# Tuning a minibinder against a Blastococcus ANTAR domain protein

The starting design is a helical minibinder of 90 residues, and its target is an ANTAR domain-containing protein from Blastococcus.

Target: MVDPTGASEDEVAQLRRELGMVTRQAAHLERALASNRRIGVAVGIVMERHKVTADDAFGVLVKLSMERNEKLRDVAERIVGTGELPRPG

Starting design: MSEKEVLEEAYEKFSDSFYKFYETGEGDSALDKAVKDILELIKEAFISPDDLIDFLKEQAKKNGIMDDPILKLNFKFHLKEFKKKLEKLA

Predicted structure:
């Protein structure tokens, strides 16, 4: 039953659900962006070293991550930190 | 009514698998689970796979994924694998 002069219990529940979804998606994005800086640097290094597209460079990171059972950010940190890829030209 | 809620739930499951790929390196199993759960949701709600895919793309744009070049790349990869696995089960 909806009271036309105020929000119903159903409307409050719907708004809470929507707020929860938005909040959860924002938190996911924030965490991913924090990881992204290291991953993006690594993608850029691979792109320049091997003269490949961003898609191909990202695929290299994914392949290494799967082969080593390592988080994508950990693979990226190794590439950035060690320089094991060919030196920048 | 419930179609919108089903699509939103589907996006929640899809996005969880998407972000888990960043977190664990074992995102392929999370994607398999998401595909199965989402297929069940859209079958019960009589939602076409094409409408689902369009909704996922729309939601990713609204949620800022397309504004970052690395997230955009990961989304492209993840969606491609999602569609491939969905077609196998459908």
């Amino acid at each position: 039953m909806v009271d036309p002069t105020g929000a119903s219990e159903d409307e409050v529940a719907q708004l809470r659900r929507e707020l929860g979804m938005v909040t959860r998606q924002a938190a996911h994005l924030e965490r991913a962006l924090a990881s992204n800086r290291r991953i993006g640097v690594a993608v850029g290094i691979v792109m320049e070293r091997h003269k490949v597209t961003a898609d191909d460079a990202f695929g290299v990171l994914v392949k290494l991550s799967m082969e080593r059972n390592e988080k994508l950010r950990d693979v990226a940190e190794r590439i950035v930190g060690t320089g094991e890829l060919p030196r920048p030209g | 009514m419930s179609e919108k809620e089903v699509l939103e739930e589907a996006y929640e499951k899809f996005s969880d698998s998407f972000y888990k790929f960043y977190e664990t390196g074992e995102g392929d199993s999370a994607l398999d689970k998401a595909v199965k759960d989402i297929l069940e949701l859209i079958k019960e709600a009589f939602i076409s796979p094409d409408d689902l895919i369009d909704f996922l793309k729309e939601q990713a744009k609204k949620n800022g994924i397309m504004d970052d070049p690395i997230l955009k790349l990961n989304f492209k990869f993840h969606l491609k694998e999602f569609k491939k696995k969905l077609e196998k089960l459908a």

The binder's first helix runs along the target from Arg17 to Ile39, with Phe21 reaching across to target Val62 and Leu72. Its fourth helix and the preceding loop cover target Leu33 to Gly40 and Ala54 to Val62.

All structures and binding outcomes here are computed, not measured. Each variant is built on and compared with the incumbent, the best design so far.

## 1. F21V and F77Y

Q: If the binder carried F21V and F77Y, would it bind more strongly?

A: Yes, binding is predicted to strengthen. Val21 gives up target Val62 but keeps Leu72, adding a backbone hydrogen bond to it. Tyr77 covers target Phe58 and Gly59 as well as Val62. Either mutation could be responsible, and both enter the incumbent.

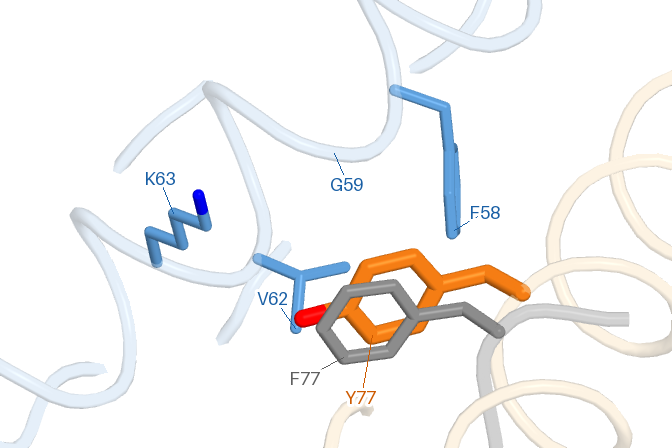
F77Y beside target Phe58, Gly59, Val62 and Lys63, with the old side chain gray, the new one orange and target residues blue. The close-ups each come from a single predicted structure, whose polar contacts are dashed; the text goes by what most predictions agree on, which may be fewer bonds.

## 2. E12Q and L71W

Q: E12Q with L71W: keep or toss?

A: Toss; predicted binding is far worse. Glu12 touched target Met21, Arg24 and Gln25, and Leu71 lay against target Leu33. The variant cannot be placed reliably on the target, so lost charge and excess bulk remain only possible explanations.

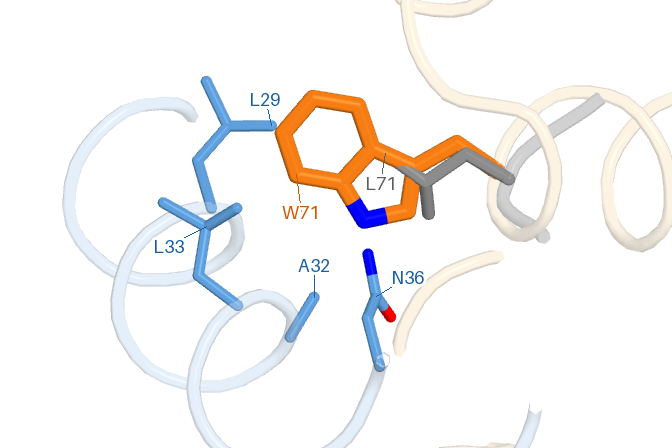
L71W with target Leu29, Ala32, Leu33 and Asn36.

## 3. E12M and D28E

Q: Should E12M with D28E be considered a gain-of-binding variant?

A: No, it is predicted to be neutral, so the incumbent stays. Met12 trades glutamate's polar bonds for packing against target Met21, Arg24 and Gln25, while binder Asp16 picks up a salt bridge to Arg24, perhaps compensating. Glu28 rests on target Met66 as aspartate did.

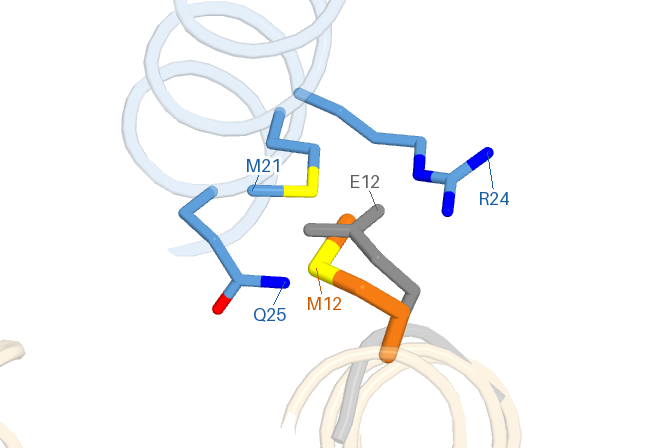
E12M with target Met21, Arg24 and Gln25.

## 4. E23D and T24S

Q: Compared with the incumbent, has the E23D and T24S version improved binding?

A: Yes, modelled binding improves, and both mutations carry forward. The contacts do not explain why: the shorter Asp23 loses the salt bridge to target Arg31, and Ser24, like threonine, only grazes the target loop at Glu70 and Lys71.

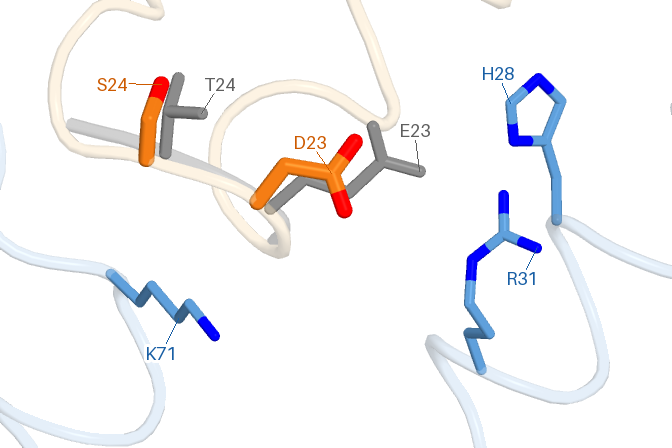
E23D and T24S with target His28, Arg31 and Lys71.

## 5. S15R and Y19L

Q: Before I order S15R with Y19L, do they hurt binding?

A: Yes, binding is expected to suffer, so neither is kept. Arg15 touches target Gln25 without serine's hydrogen bond. Tyr19 spanned target His28, Leu29 and Ala32, whereas leucine reaches only His28. Either loss could matter.

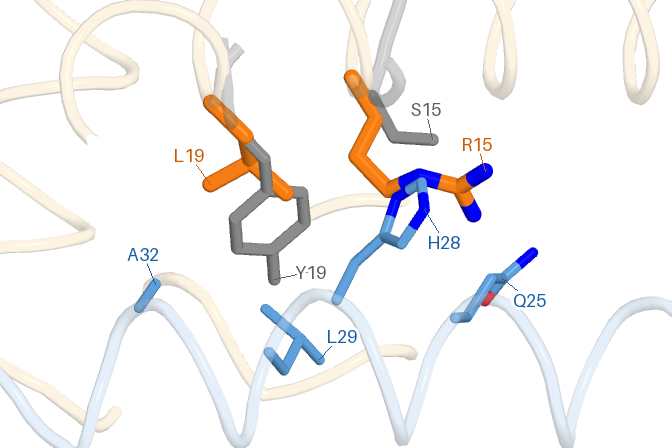
Y19L and S15R with target Gln25, His28, Leu29 and Ala32.

## 6. G25R and L73A

Q: Does the variant with G25R and L73A enhance binding?

A: No, it greatly reduces predicted binding and is dropped. Leu73 lay across target Ala54, Asp55 and Phe58, but alanine retains only Ala54. Arg25 presses on target Glu70 and Lys71 where glycine made little contact, and binder Val21 loses its backbone bond to target Leu72.

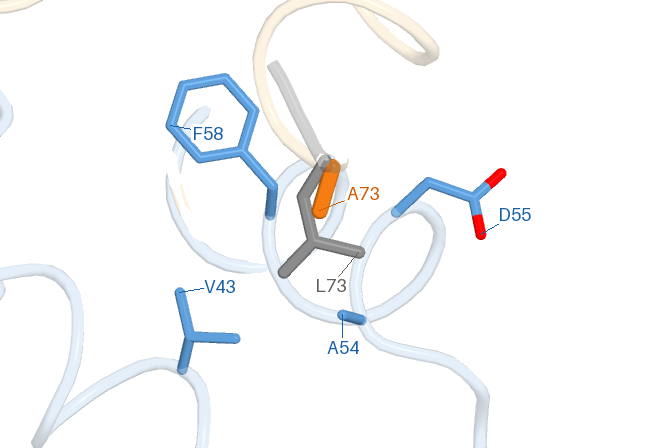
L73A with target Val43, Ala54, Asp55 and Phe58.

## 7. Y22L and D23E

Q: Would Y22L and D23E make the binder hold more tightly?

A: No, computed binding stays about the same, and the incumbent stands. Leu22 gives up tyrosine's packing on target Ala32, Ser35, Asn36 and Ile39, and its hydrogen bond to Asn36. New salt bridges, from Glu23 to target Arg31 and Glu8 to target Arg17, may offset this.

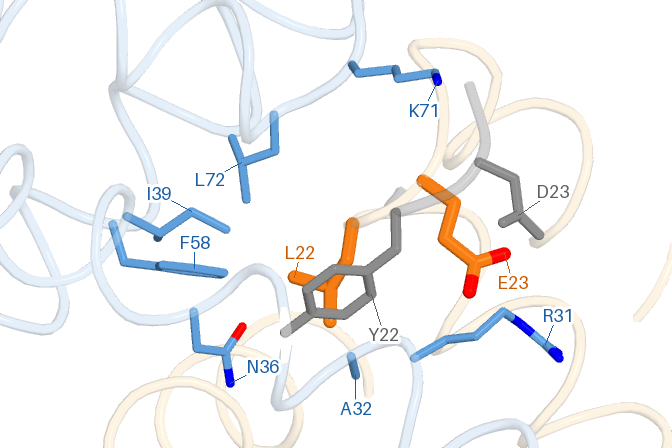
Y22L and D23E with target Arg31, Ala32, Asn36, Ile39, Phe58, Lys71 and Leu72.

## 8. D23S and D28R

Q: D23S with D28R: keep or toss?

A: Either; predicted binding is essentially unaffected, and the incumbent remains. Ser23 is as loosely engaged as aspartate was. Arg28 still rests on target Met66, suggesting that this contact depends little on charge.

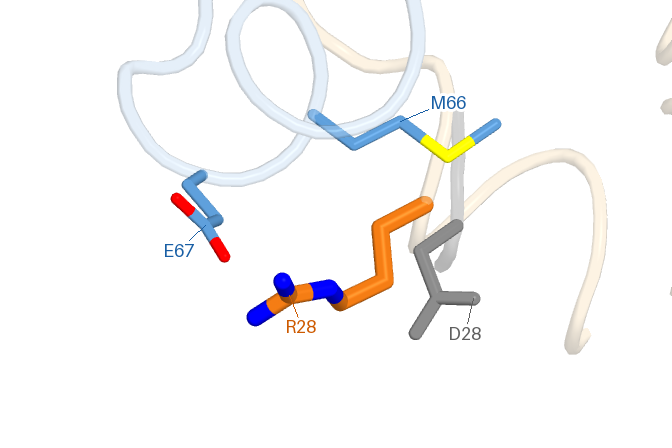
D28R with target Met66 and Glu67.

## 9. D23P and S24G

Q: Does D23P with S24G count as a gain in binding?

A: No, it is a large predicted loss and is discarded. Old and new residues alike only brush the target, but binder Val21 lets go of target Leu72, whose backbone bonds to Tyr22 instead. Rigid proline beside flexible glycine may distort the end of the first helix.

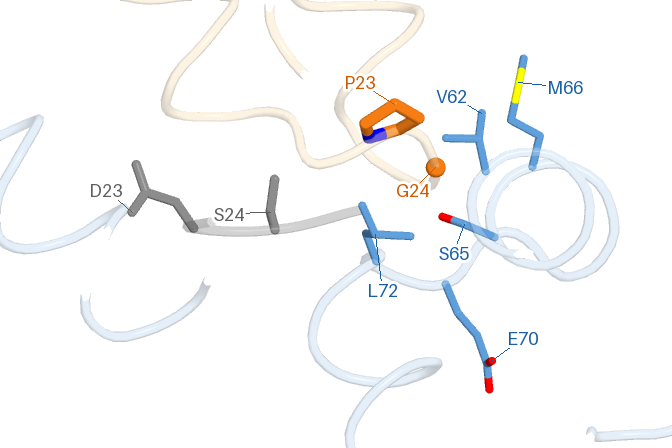
D23P and S24G, the old binder overlaid on the new pose, with target Val62, Ser65, Met66, Glu70 and Leu72.

## 10. E8K and N63D

Q: Does the E8K and N63D version improve on the incumbent?

A: No, modelled binding declines, so it is set aside. Lys8 removes a like-charge pairing with target Glu18 but largely leaves target Met21. Asp63 loses asparagine's packing on target Gln25. The lost contacts seem to outweigh any relief from repulsion.

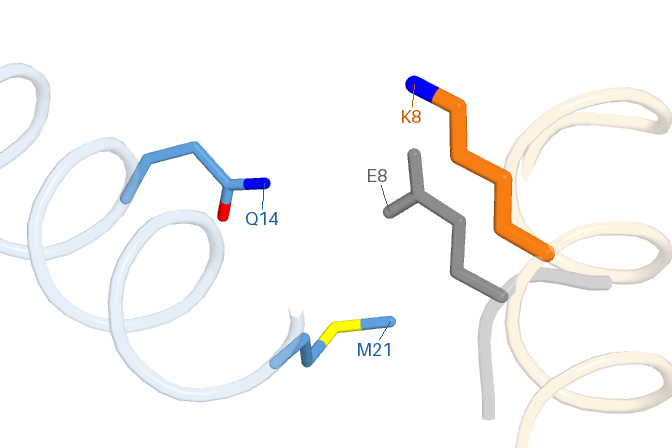
E8K with target Gln14 and Met21.

## 11. E8W and L71E

Q: Before E8W and L71E go on the order sheet, do they harm binding?

A: Yes, predicted binding suffers badly, and both are rejected. Trp8 packs against target Glu18 and Met21. Glu71 hydrogen-bonds to target Asn36 but brings charge to the nonpolar patch of Leu29, Ala32 and Leu33 that leucine skimmed, which may be costly. Binder Glu12 and Tyr19 also lose contacts.

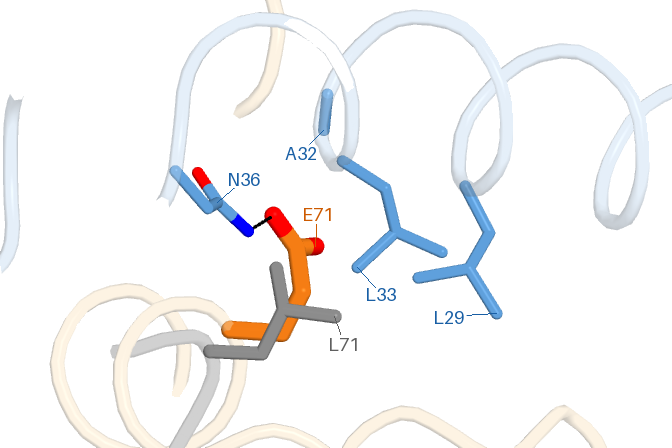
L71E with target Leu29, Ala32, Leu33 and Asn36.

## 12. E12N and L71M

Q: Do E12N and L71M enhance binding?

A: No, they reduce computed binding and are not retained. Met71 settles against target Ala32, but the short Asn12 loses glutamate's packing on target Met21 and its bonds to Arg24 and Gln25. Position 12 probably needs more reach.

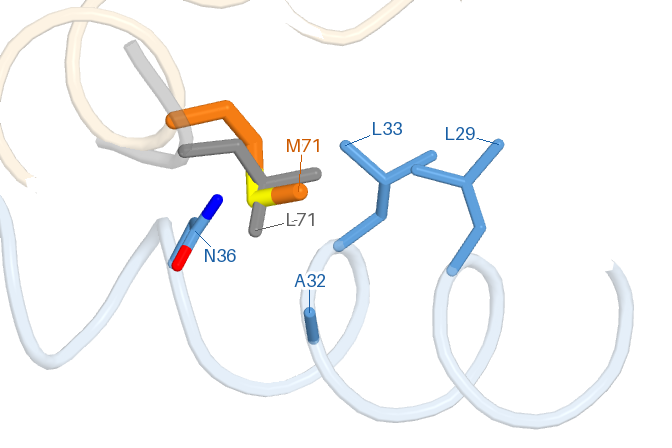
L71M with target Leu29, Ala32, Leu33 and Asn36.

## 13. E12M and E26K

Q: With E12M and E26K, would binding get stronger?

A: Yes, it is predicted to, and this becomes the incumbent. Met12 again replaces polar bonds with packing on target Met21, Arg24 and Gln25. Lys26, like glutamate, hardly touches target Asn69. Since E12M was neutral with another partner on an earlier incumbent, it cannot take sole credit.

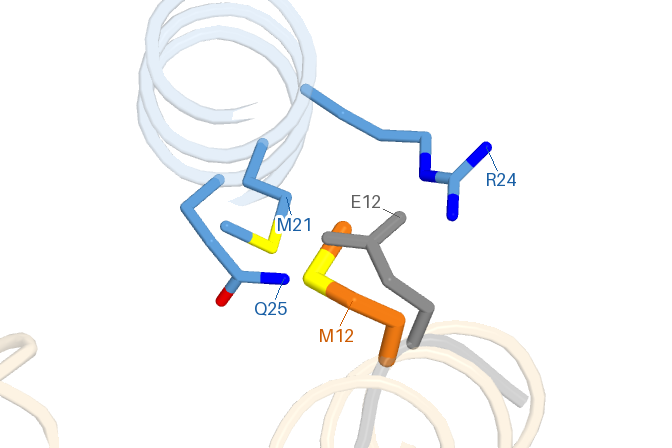
E12M with target Met21, Arg24 and Gln25.

## 14. Y22G and D28S

Q: Y22G with D28S: keep or toss?

A: Toss; expected binding worsens sharply. Glycine forfeits all of Tyr22's side-chain contacts and takes over Val21's backbone bond to target Leu72, while Ser28 draws back from target Met66. Leucine was tolerated at 22, so glycine may leave too little bulk or loosen the helix.

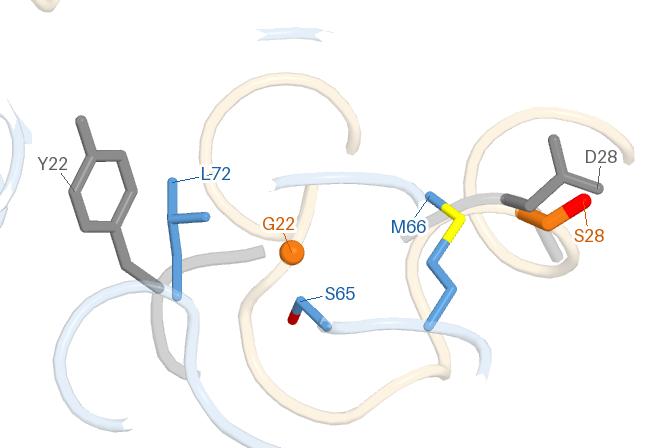
Y22G and D28S, the old binder overlaid on the new pose, with target Ser65, Met66 and Leu72.

## 15. K26Q and D68V

Q: Is K26Q with D68V a gain-of-binding variant?

A: No, it loses heavily in the prediction and is dropped. Gln26 gains a hydrogen bond to target Asn69. Val68 keeps target Leu33 but cannot make aspartate's hydrogen bond to Asn36, and binder Tyr22 loses Asn36 too. Disrupting that polar cluster is a plausible cause.

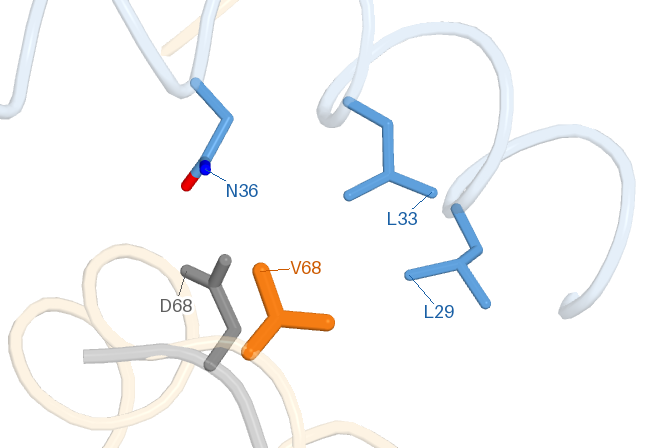
D68V with target Leu29, Leu33 and Asn36.

## 16. S15A and L73A

Q: Against the incumbent, do S15A and L73A improve binding?

A: No, predicted binding declines steeply, and the incumbent holds. Ala15 lacks the hydroxyl that bonded to target Gln25, and Ala73 keeps only Asp55 of leucine's three target partners. Both variants containing L73A fare badly, implicating it without isolating it.

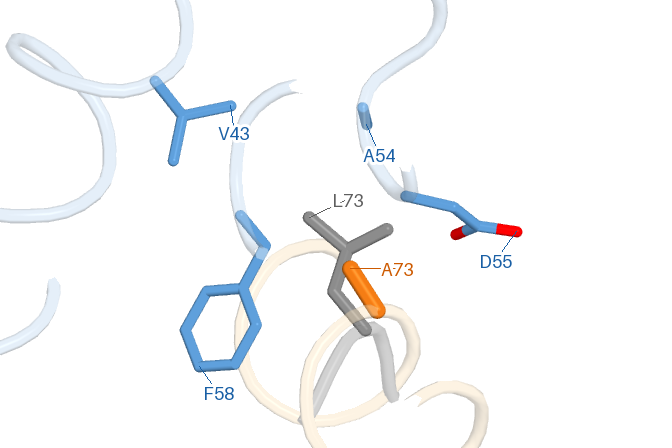
L73A with target Val43, Ala54, Asp55 and Phe58.

## The final design

The best design overall is variant 13, carrying E12M, F21V, E23D, T24S, E26K and F77Y. It is predicted to bind far better than the start, with a confidently modelled interface.

Final design: MSEKEVLEEAYMKFSDSFYKVYDSGKGDSALDKAVKDILELIKEAFISPDDLIDFLKEQAKKNGIMDDPILKLNFKYHLKEFKKKLEKLA

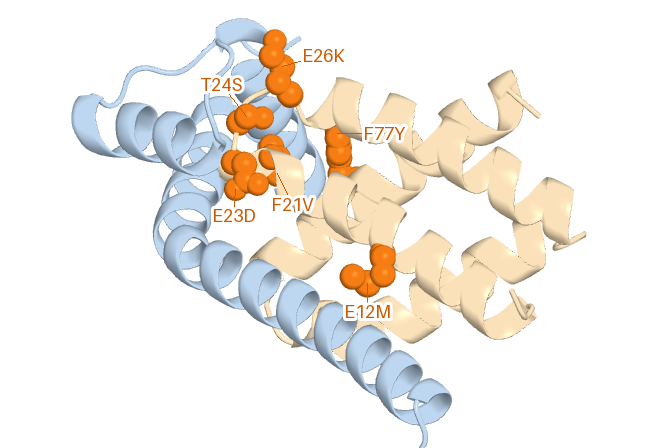
The final complex, target pale blue and binder pale orange, with side chains that differ from the start as orange spheres.

## What this target wants

Mutations came in pairs, so preferences at single positions are inferences. On the binder's first helix, the predictions favor a long side chain such as Met12 over target Met21 and Arg24, a small hydrogen-bonding Ser15 at target Gln25, and aromatic Tyr19 across target His28 to Ala32. They also favor compact Val21 against target Leu72 and a sizeable residue at 22.

Further along the binder, they favor polar Asp68 at target Asn36, leucine at 71, and Leu73 and Tyr77 packed around target Phe58. Charge appears negotiable at binder positions 23 and 28.

The predictions argue against glycine or proline at binder positions 22 to 24, arginine at 25, alanine at 73, and charge or great bulk at 71.